# Mutating a nanobody against an immunity 52 family protein

The target is an immunity 52 family protein from Gammaproteobacteria.

Target sequence, possibly a single domain: MRFEDGGALVAAIPDVKPIVIRVIQLAVELWPELDWCVLAPKDHYLRTKVFKDRQTVGWVGFCPHVLRAGDFPSADQLIDIPKRGTLIVSCPQVMDEGKRADVQRVAEIDIKLAELGYLPLFMN

Starting nanobody, numbered sequentially like the target: EVQLVESGGGLVQAGESLRLSCAASGSISDFYITGWYRQPPGKQREGVAAISSRGHTEYAESVKGRFAISKANAKNTVYLQMNSLRPEDTAVYYCKVWDGLDDYWGQGTQVTVSS

Predicted complex (target, then binder):
């Protein structure tokens, strides 16, 4: 599941991060078959994604594996979802795909996930 | 501006090894992602391997266990060690550096693997 083009609206809402985290947590809990869920800017998928044939963590992403914080020093948060996996918050604020630092955080996380074998192929 | 010079391509027999080099020069000092891509004859360009500024690596499934990407920080050079080469690895290999916003590509180096 992927949310697109919410960047301007999301950036305008103070305290949007806890809301996004809660929404994705709920989606993961309500859909047992959900194996990857991401909120990312639209241009990230088009221009700034590291691996075009794989998924991305985006700004806030769900990974169906237990992760170690020491493996992801660039991530803002790793939130355990018991019996399901880990929610990854890549940037402390809304990811801006025009900001080099934000894109680089996401890129380092994506490469580490791929190295671990946890970054699935993007089916389309 | 970043300029990339690839080297190390050539003609080899199946089962042999080659080492490709990608030397970066120019004004960018904080490379985060360097990758190798290849374009087989008559096919689209595909990703082969990437290495981040922190040294994390990723490989295409078709090359895992055979290819190894590494970097020499002092030389601004990224290497692709290609072992156990197969005829299917025949392609033009391109180096790319991506700094989060801009892509910089090399001109490509031909690798040909004969049976």
């Amino acid at each position: 599941m992927r949310f697109e083009d919410g960047g301007a609206l999301v950036a305008a809402i103070p305290d949007v991060k806890p809301i996004v985290i809660r929404v994705i947590q709920l989606a993961v809990e309500l859909w047992p078959e959900l194996d990857w869920c991401v909120l990312a800017p639209k241009d990230h998928y088009l221009r700034t994604k590291v691996f075009k044939d794989r998924q991305t963590v985006g700004w806030v992403g769900f990974c169906p594996h237990v992760l170690r914080a020491g493996d992801f020093p660039s991530a803002d948060q790793l939130i355990d979802i018991p019996k399901r996996g880990t929610l990854i918050v890549s940037c402390p604020q809304v990811m801006d795909e025009g900001k080099r630092a934000d894109v680089q955080r996401v890129a380092e996380i994506d490469i580490k996930l791929a190295e671990l074998g946890y970054l699935p192929l993007f089916m389309n | 501006e970043v300029q990339l010079v690839e080297s190390g391509g050539g003609l080899v027999q199946a089962g042999e090894s080659l080492r490709l080099s990608c030397a970066a020069s120019g004004s960018i000092s904080d490379f985060y992602i360097t990758g190798w891509y290849r374009q087989p004859p008559g096919k689209q360009r595909e990703g082969v391997a990437a290495i981040s500024s922190r040294g994390h690596t990723e490989y295409a499934e078709s090359v895992k266990g055979r290819f190894a990407i590494s970097k020499a920080n002092a030389k601004n050079t990224v290497y692709l060690q290609m072992n156990s080469l197969r005829p299917e690895d025949t392609a033009v290999y391109y180096c790319k550096v991506w700094d989060g916003l801009d892509d910089y590509w090399g001109q490509g180096t031909q690798v040909t693997v004969s049976s």

All structures and outcomes here are computed, with no laboratory measurement behind them.

## Trial 1: H56L

The starting nanobody is the first reference. Its H56, in CDR2, grazes target I111 and E115. How is binding affected by H56L?

Prediction: Negatively. The variant has no reliable pose to inspect. Leucine cannot hydrogen-bond through its side chain, so it may suit the neighborhood of target E115 less well than histidine.

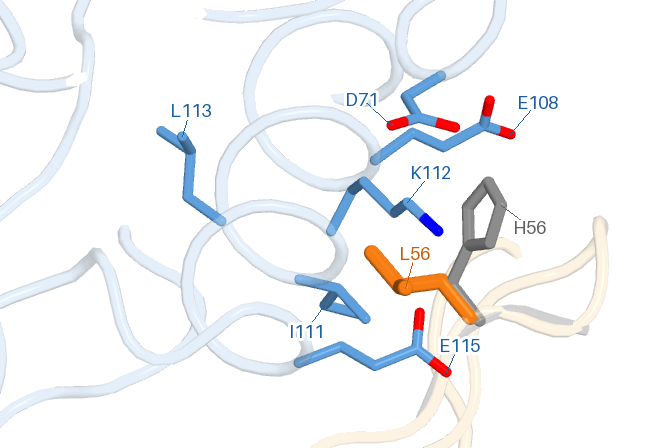
H56L laid onto the earlier pose near target I111, K112 and E115, with the old side chain gray, the new one orange and target residues blue. Dashes in these pictures mark polar contacts in a single prediction; a bond that most other predictions lack is treated as absent in the text.

## Trial 2: S52F+R54K

In CDR2, S52 rests against target I111, and the nanobody's R54 forms a salt bridge with target E108. Are these mutations enhancing, neutral or detrimental to affinity?

Prediction: Detrimental. The model cannot place the variant with confidence. Phenylalanine may crowd a space that fits serine, or lysine may pair less well with the glutamate, but neither mutation is tested alone.

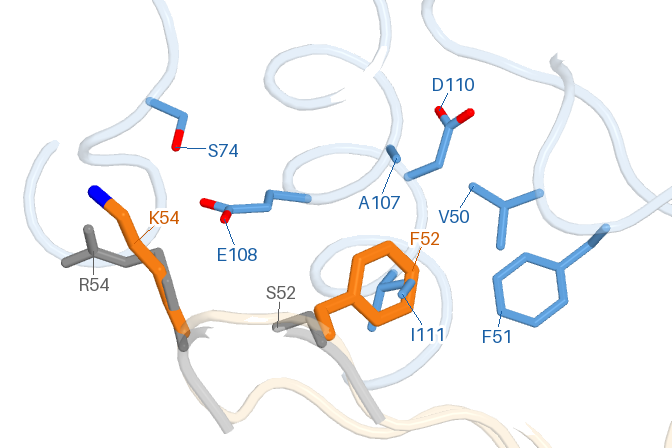
S52F+R54K laid onto the earlier pose near target A107, E108 and I111.

## Trial 3: Y32D+L101Q

Y32 in CDR1 makes no lasting target contact, while L101 in CDR3 lies against target G98 and R100. What is the expected binding outcome of Y32D+L101Q?

Prediction: Probably diminished binding. No dependable pose emerges. Both mutations make the loops more polar, and the loss cannot be assigned to either one.

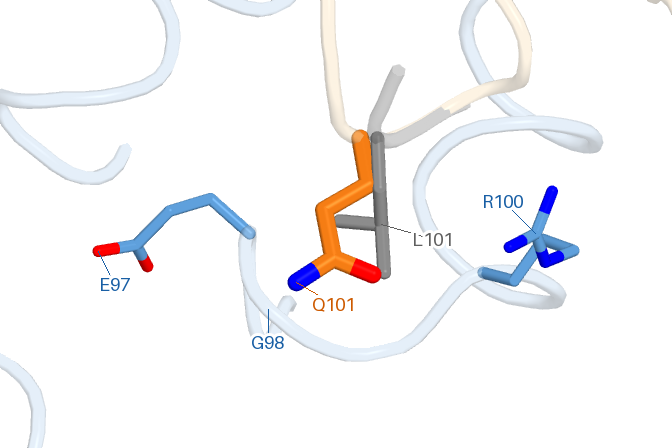
L101Q with target E97, G98 and R100.

## Trial 4: D99E

D99 in CDR3 forms a salt bridge with target R100 and a backbone hydrogen bond with target Q104. Is the D99E variant a stronger or weaker binder than the reference?

Prediction: Stronger, and it becomes the reference. E99 lacks the salt bridge in this pose but makes backbone hydrogen bonds to both target residues. The backbone of nanobody F31 also gains one to target Q104. The extra methylene may let the loops settle better against this helix while preserving the negative charge.

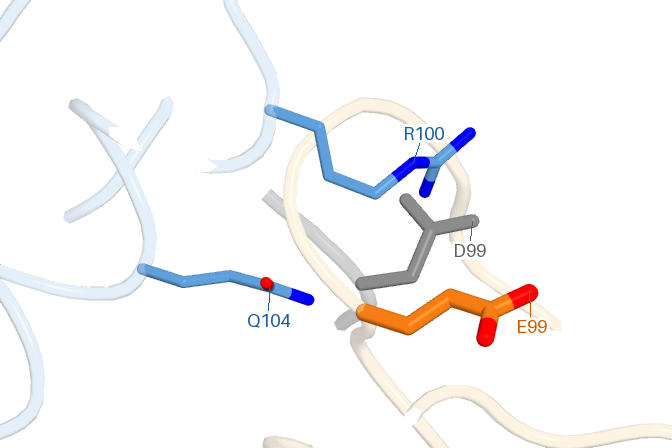
D99E with target R100 and Q104.

## Trial 5: G100Y

G100 in CDR3 only brushes target R100, V103 and Q104. How is binding affected by G100Y?

Prediction: Very negatively. The complex has no trustworthy pose. With the loop arranged as it is in this reference, there may be no room for a large ring in place of glycine.

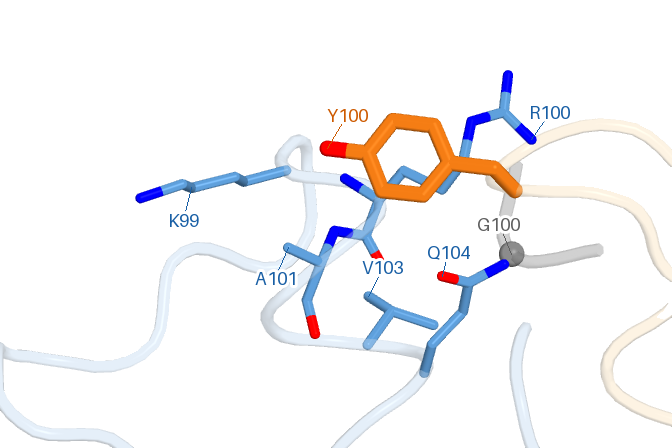
G100Y laid onto the earlier pose near target R100, V103 and Q104.

## Trial 6: E58K

E58 in CDR2 touches target F51 and A114 and forms a salt bridge with target R54. Is E58K enhancing, neutral or detrimental to affinity?

Prediction: Detrimental. The variant's placement is uncertain. Reversing the charge puts a cation beside the target's arginine, which probably turns attraction into repulsion.

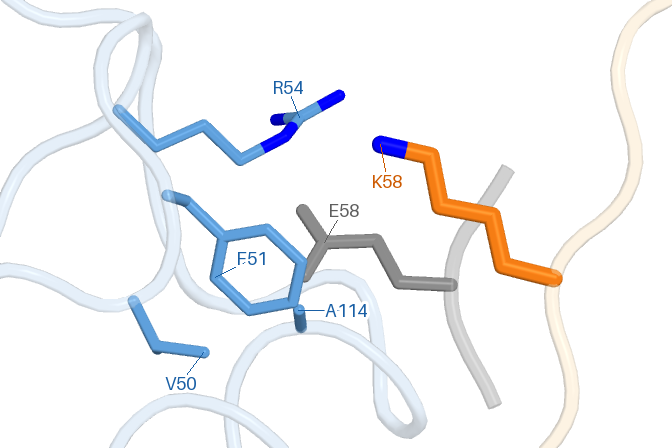
E58K with target V50, F51, R54 and A114.

## Trial 7: D102Y

D102 in CDR3 forms a salt bridge with target R100. What is the expected binding outcome of D102Y?

Prediction: Probably much diminished binding. The model finds no convincing pose. Tyrosine removes the charge that pairs with the arginine and adds bulk, and either could unsettle the loop.

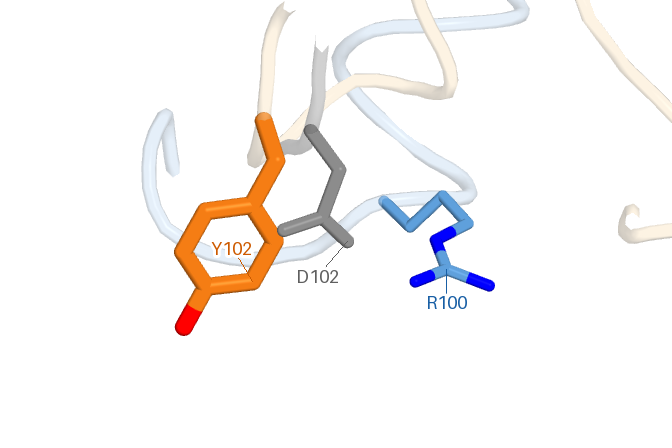
D102Y with target R100.

## Trial 8: W98L

W98 in CDR3 sits against target T48, V103, Q104 and A107. Is the W98L variant a stronger or weaker binder than the reference?

Prediction: Stronger, and W98L joins D99E in the reference. L98 keeps only the contact with target T48, while CDR1 rearranges. Its S29 and F31 let go of target Q104, Y32 moves onto target V103 and Q104, and the D30 backbone hydrogen-bonds to target R100. Leucine may fill this site adequately while letting the neighboring loop seat better than tryptophan allows.

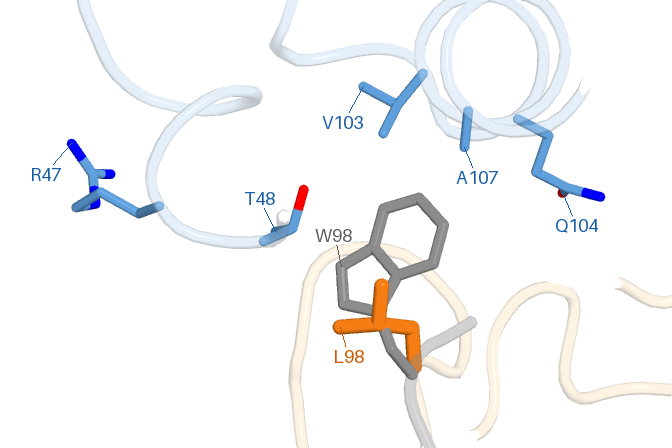
W98L with target T48, V103, Q104 and A107.

## Trial 9: G55Y

G55 in CDR2 makes only glancing contact with target E115. How is binding affected by G55Y?

Prediction: Hardly at all, so the reference stands. Y55 is just as loosely associated with that glutamate. Nanobody I33 gains contact with target I111, and nanobody R54 loses a hydrogen bond to target S74. The ring probably stays mostly in solvent.

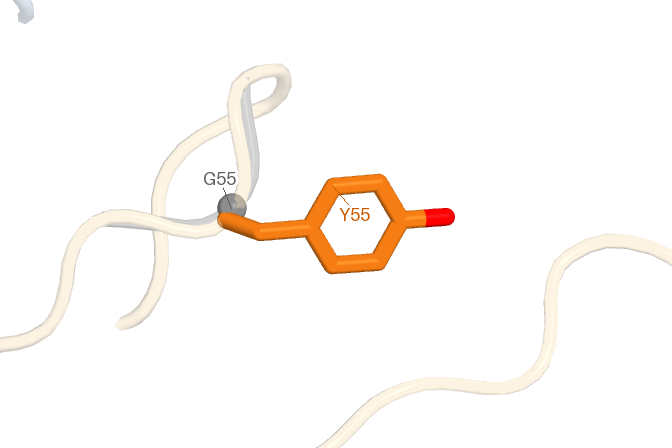
G55Y, with no target residue near enough to draw.

## Trial 10: E58M

E58 in CDR2 now lies against target F51, R54, I111 and A114, still forming its salt bridge with the arginine. Is E58M enhancing, neutral or detrimental to affinity?

Prediction: Enhancing, and E58M is carried forward. M58 touches the same residues and also reaches target V50 and L119. This pocket is largely hydrophobic, so a flexible, uncharged chain plausibly gains more than the salt bridge supplies, without the repulsion suspected for lysine.

Framework residue Y37 now meets target F51 and hydrogen-bonds to the backbone of target V50. In CDR1, I33 gains contact with target Q104, while D30 loses its bond to target R100 and Y32 leaves target V103 and A107.

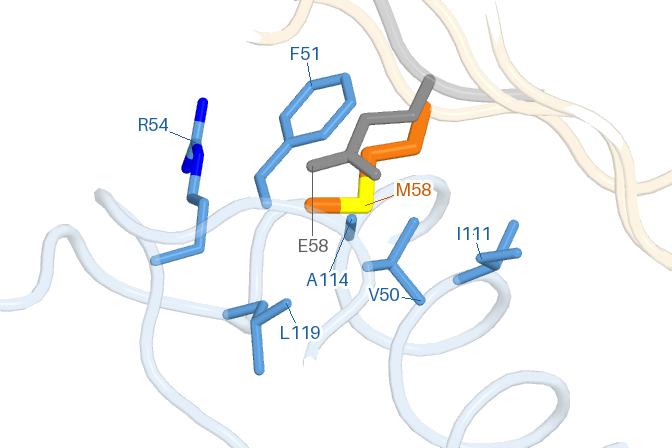
E58M with target V50, F51, R54, I111, A114 and L119.

## Trial 11: G100Y

The reference now carries L98 and M58, and its G100 in CDR3 lightly touches target T48, E97 and V103. What is the expected binding outcome of G100Y in this setting?

Prediction: Probably improved binding, and this becomes the reference. Y100 lies against target R100, a favorable type of partner for an aromatic ring. Nanobody E99 loses a salt bridge it has regained with that arginine but packs against target Q104, and L101 loses packing with target R47 and E97.

The same mutation is strongly unfavorable in trial 5. W98L and E58M, acquired in between, may shift the loop enough to make room, though their roles are not separated.

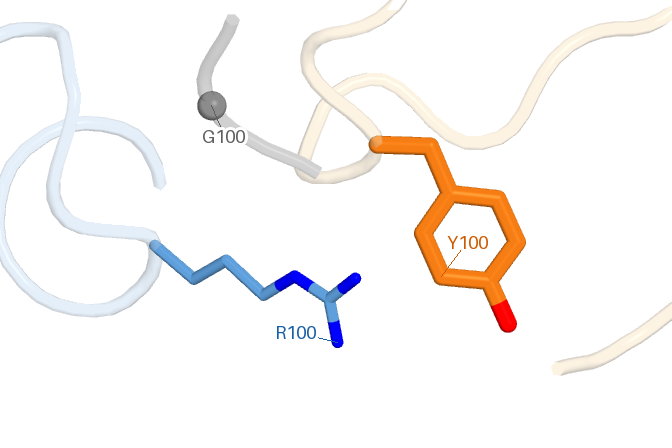
G100Y with target R100, the old binder laid onto the new pose.

## Trial 12: S29D

S29 in CDR1 has no consistent contact with the target. Is the S29D variant a stronger or weaker binder than the reference?

Prediction: Neither, about on par with it, and S29 stays. D29 also finds no steady partner, so its charge probably remains too far away to matter.

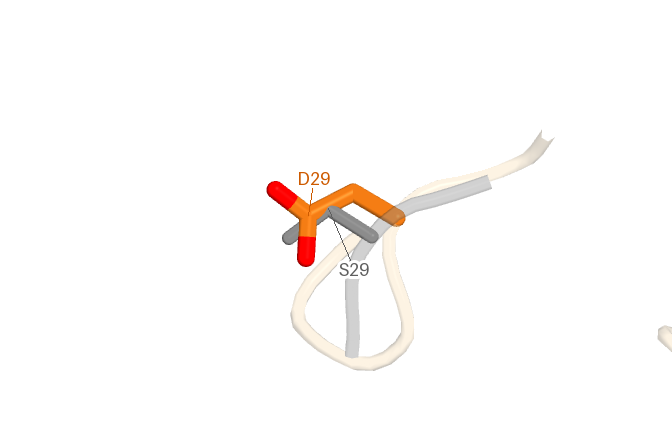
S29D, with no target residue within drawing range.

## Trial 13: L101N

L101 in CDR3 touches target G98 and V103, and its backbone hydrogen-bonds to target R47. How is binding affected by L101N?

Prediction: Very little, and the mutation is not kept. N101 instead meets target T48 and hydrogen-bonds to the backbone of target E97, while nanobody Y37 loses contact with target F51. The new interactions seem to offset the old, suggesting that this site does not demand a hydrophobic residue.

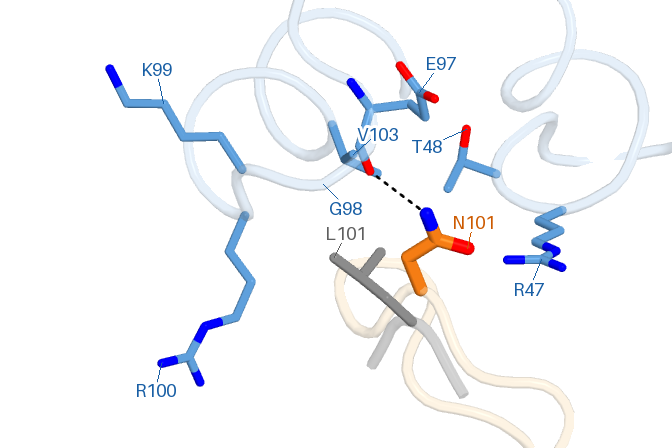
L101N with target R47, T48, E97, G98 and V103.

## Trial 14: L98V

L98 in CDR3 now rests against target V50. Is L98V enhancing, neutral or detrimental to affinity?

Prediction: Strongly detrimental. No pose is well supported. Valine is shorter and branches next to the backbone, so it may fall short of the target or distort the loop. Since leucine also outperforms tryptophan, the site appears to favor an intermediate size.

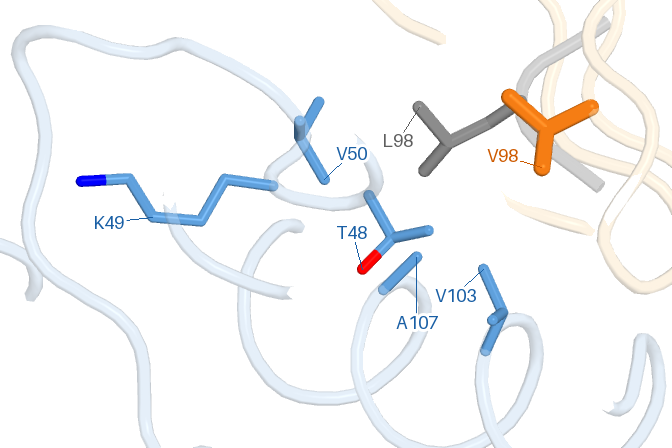
L98V laid onto the earlier pose near target T48, V50 and V103.

## Trial 15: Y59W

Y59 in CDR2 skims target F51 and R54. What is the expected binding outcome of Y59W?

Prediction: Probably much diminished binding. The variant cannot be placed reliably, and such light contacts do not explain so large a loss. The bigger ring might disturb neighboring M58.

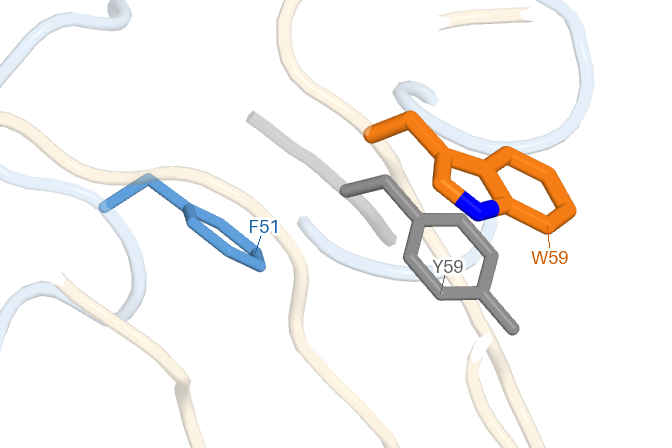
Y59W with target F51.

## Trial 16: I33N+S53I

I33 in CDR1 lies against target Q104, A107 and E108. S53 in CDR2 hydrogen-bonds to target E108 through both backbone and side chain. Is the I33N+S53I variant a stronger or weaker binder than the reference?

Prediction: Stronger, and both mutations enter the reference. N33 hydrogen-bonds to the backbone of target Q104 and touches target A107 and I111, while I53 covers target Q104 and E108. Nanobody S52 exchanges its hydrogen bond to target E108 for packing, and nanobody R54 recovers its salt bridge with that glutamate. Swapping the polar and hydrophobic positions may match this helix better, but neither mutation can be credited alone.

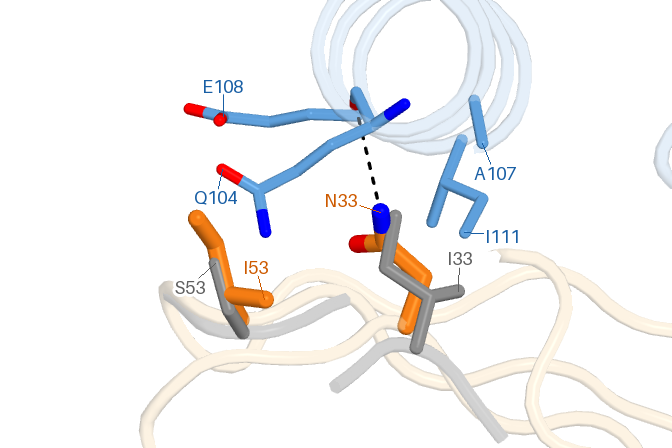
I33N+S53I with target Q104, A107, E108 and I111.

## Trial 17: L101Y

L101 in CDR3 still touches target G98 and V103 and makes its backbone hydrogen bond to target R47. How is binding affected by L101Y?

Prediction: Not appreciably, so leucine stays. Y101 lies against target R47 and E97, and nanobody D102 gains contact with the same arginine. As with asparagine, one set of contacts seems to substitute for another.

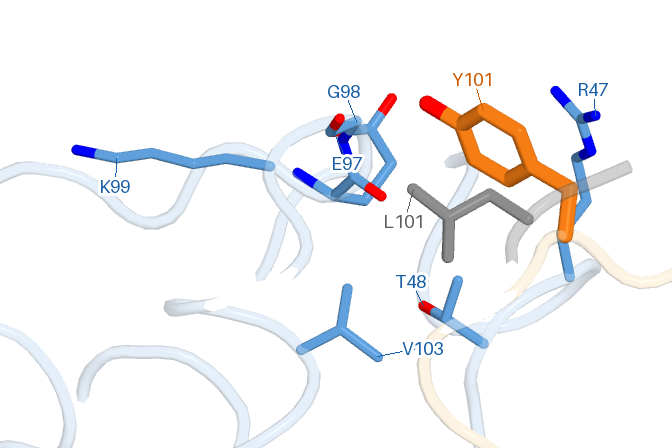
L101Y with target R47, E97, G98 and V103.

## Trial 18: Y32F

Y32 in CDR1 is only in marginal contact with target Q104. Is Y32F enhancing, neutral or detrimental to affinity?

Prediction: Neutral, and the reference is unchanged. F32 grazes the same glutamine, although nanobody L101 loses its backbone hydrogen bond to target R47. The tyrosine hydroxyl apparently contributes little.

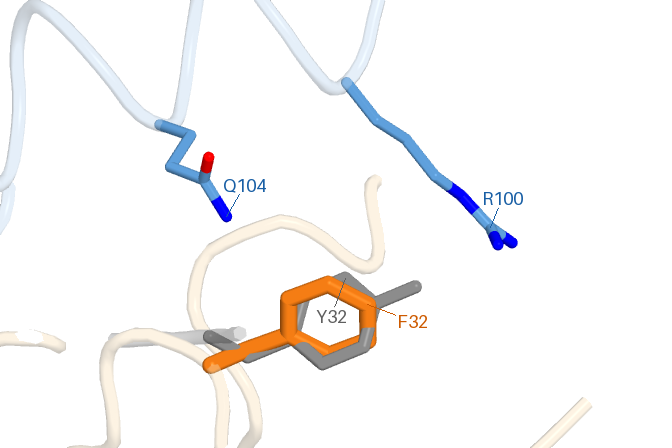
Y32F with target R100 and Q104.

## What the target wants from a binder

The best design is the reference from trial 16, carrying I33N+S53I+E58M+W98L+D99E+G100Y. It is predicted to bind far better than the starting nanobody, with a confidently modelled interface.

Final sequence: EVQLVESGGGLVQAGESLRLSCAASGSISDFYNTGWYRQPPGKQREGVAAISIRGHTMYAESVKGRFAISKANAKNTVYLQMNSLRPEDTAVYYCKVLEYLDDYWGQGTQVTVSS

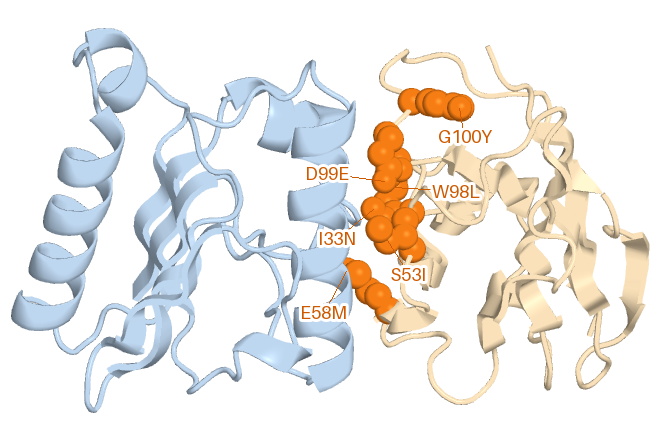
The final complex, with the target pale blue, the nanobody pale orange and side chains that differ from the start as orange spheres.

The predictions favor a flexible hydrophobic residue, methionine, at nanobody position 58, in the pocket lined by target V50, F51, R54, I111, A114 and L119. Nanobody Y37 and a medium-sized leucine at 98 engage the same patch at target V50.

Along the target helix from Q104 to E115, they favor mixed chemistry: polar N33 together with hydrophobic I53, small S52, positive R54 opposite target E108, and H56 hydrogen-bonding to target E115. Near target R100, they favor glutamate at 99 and, once L98 and M58 are present, tyrosine at 100. Acidic nanobody residues also pair with target arginines in the final model: E1 with R100, E61 with R54 and D103 with R47.

Nanobody positions 29, 55 and 101 tolerate the single mutations tried, and 32 accepts phenylalanine, all without predicted gain. The predictions argue against leucine at 56, lysine at 58, tryptophan at 59, valine or tryptophan at 98, and tyrosine at 102, as well as the pairs S52F+R54K and Y32D+L101Q. Each preference comes from a particular background and, as G100Y shows, can reverse when other positions change.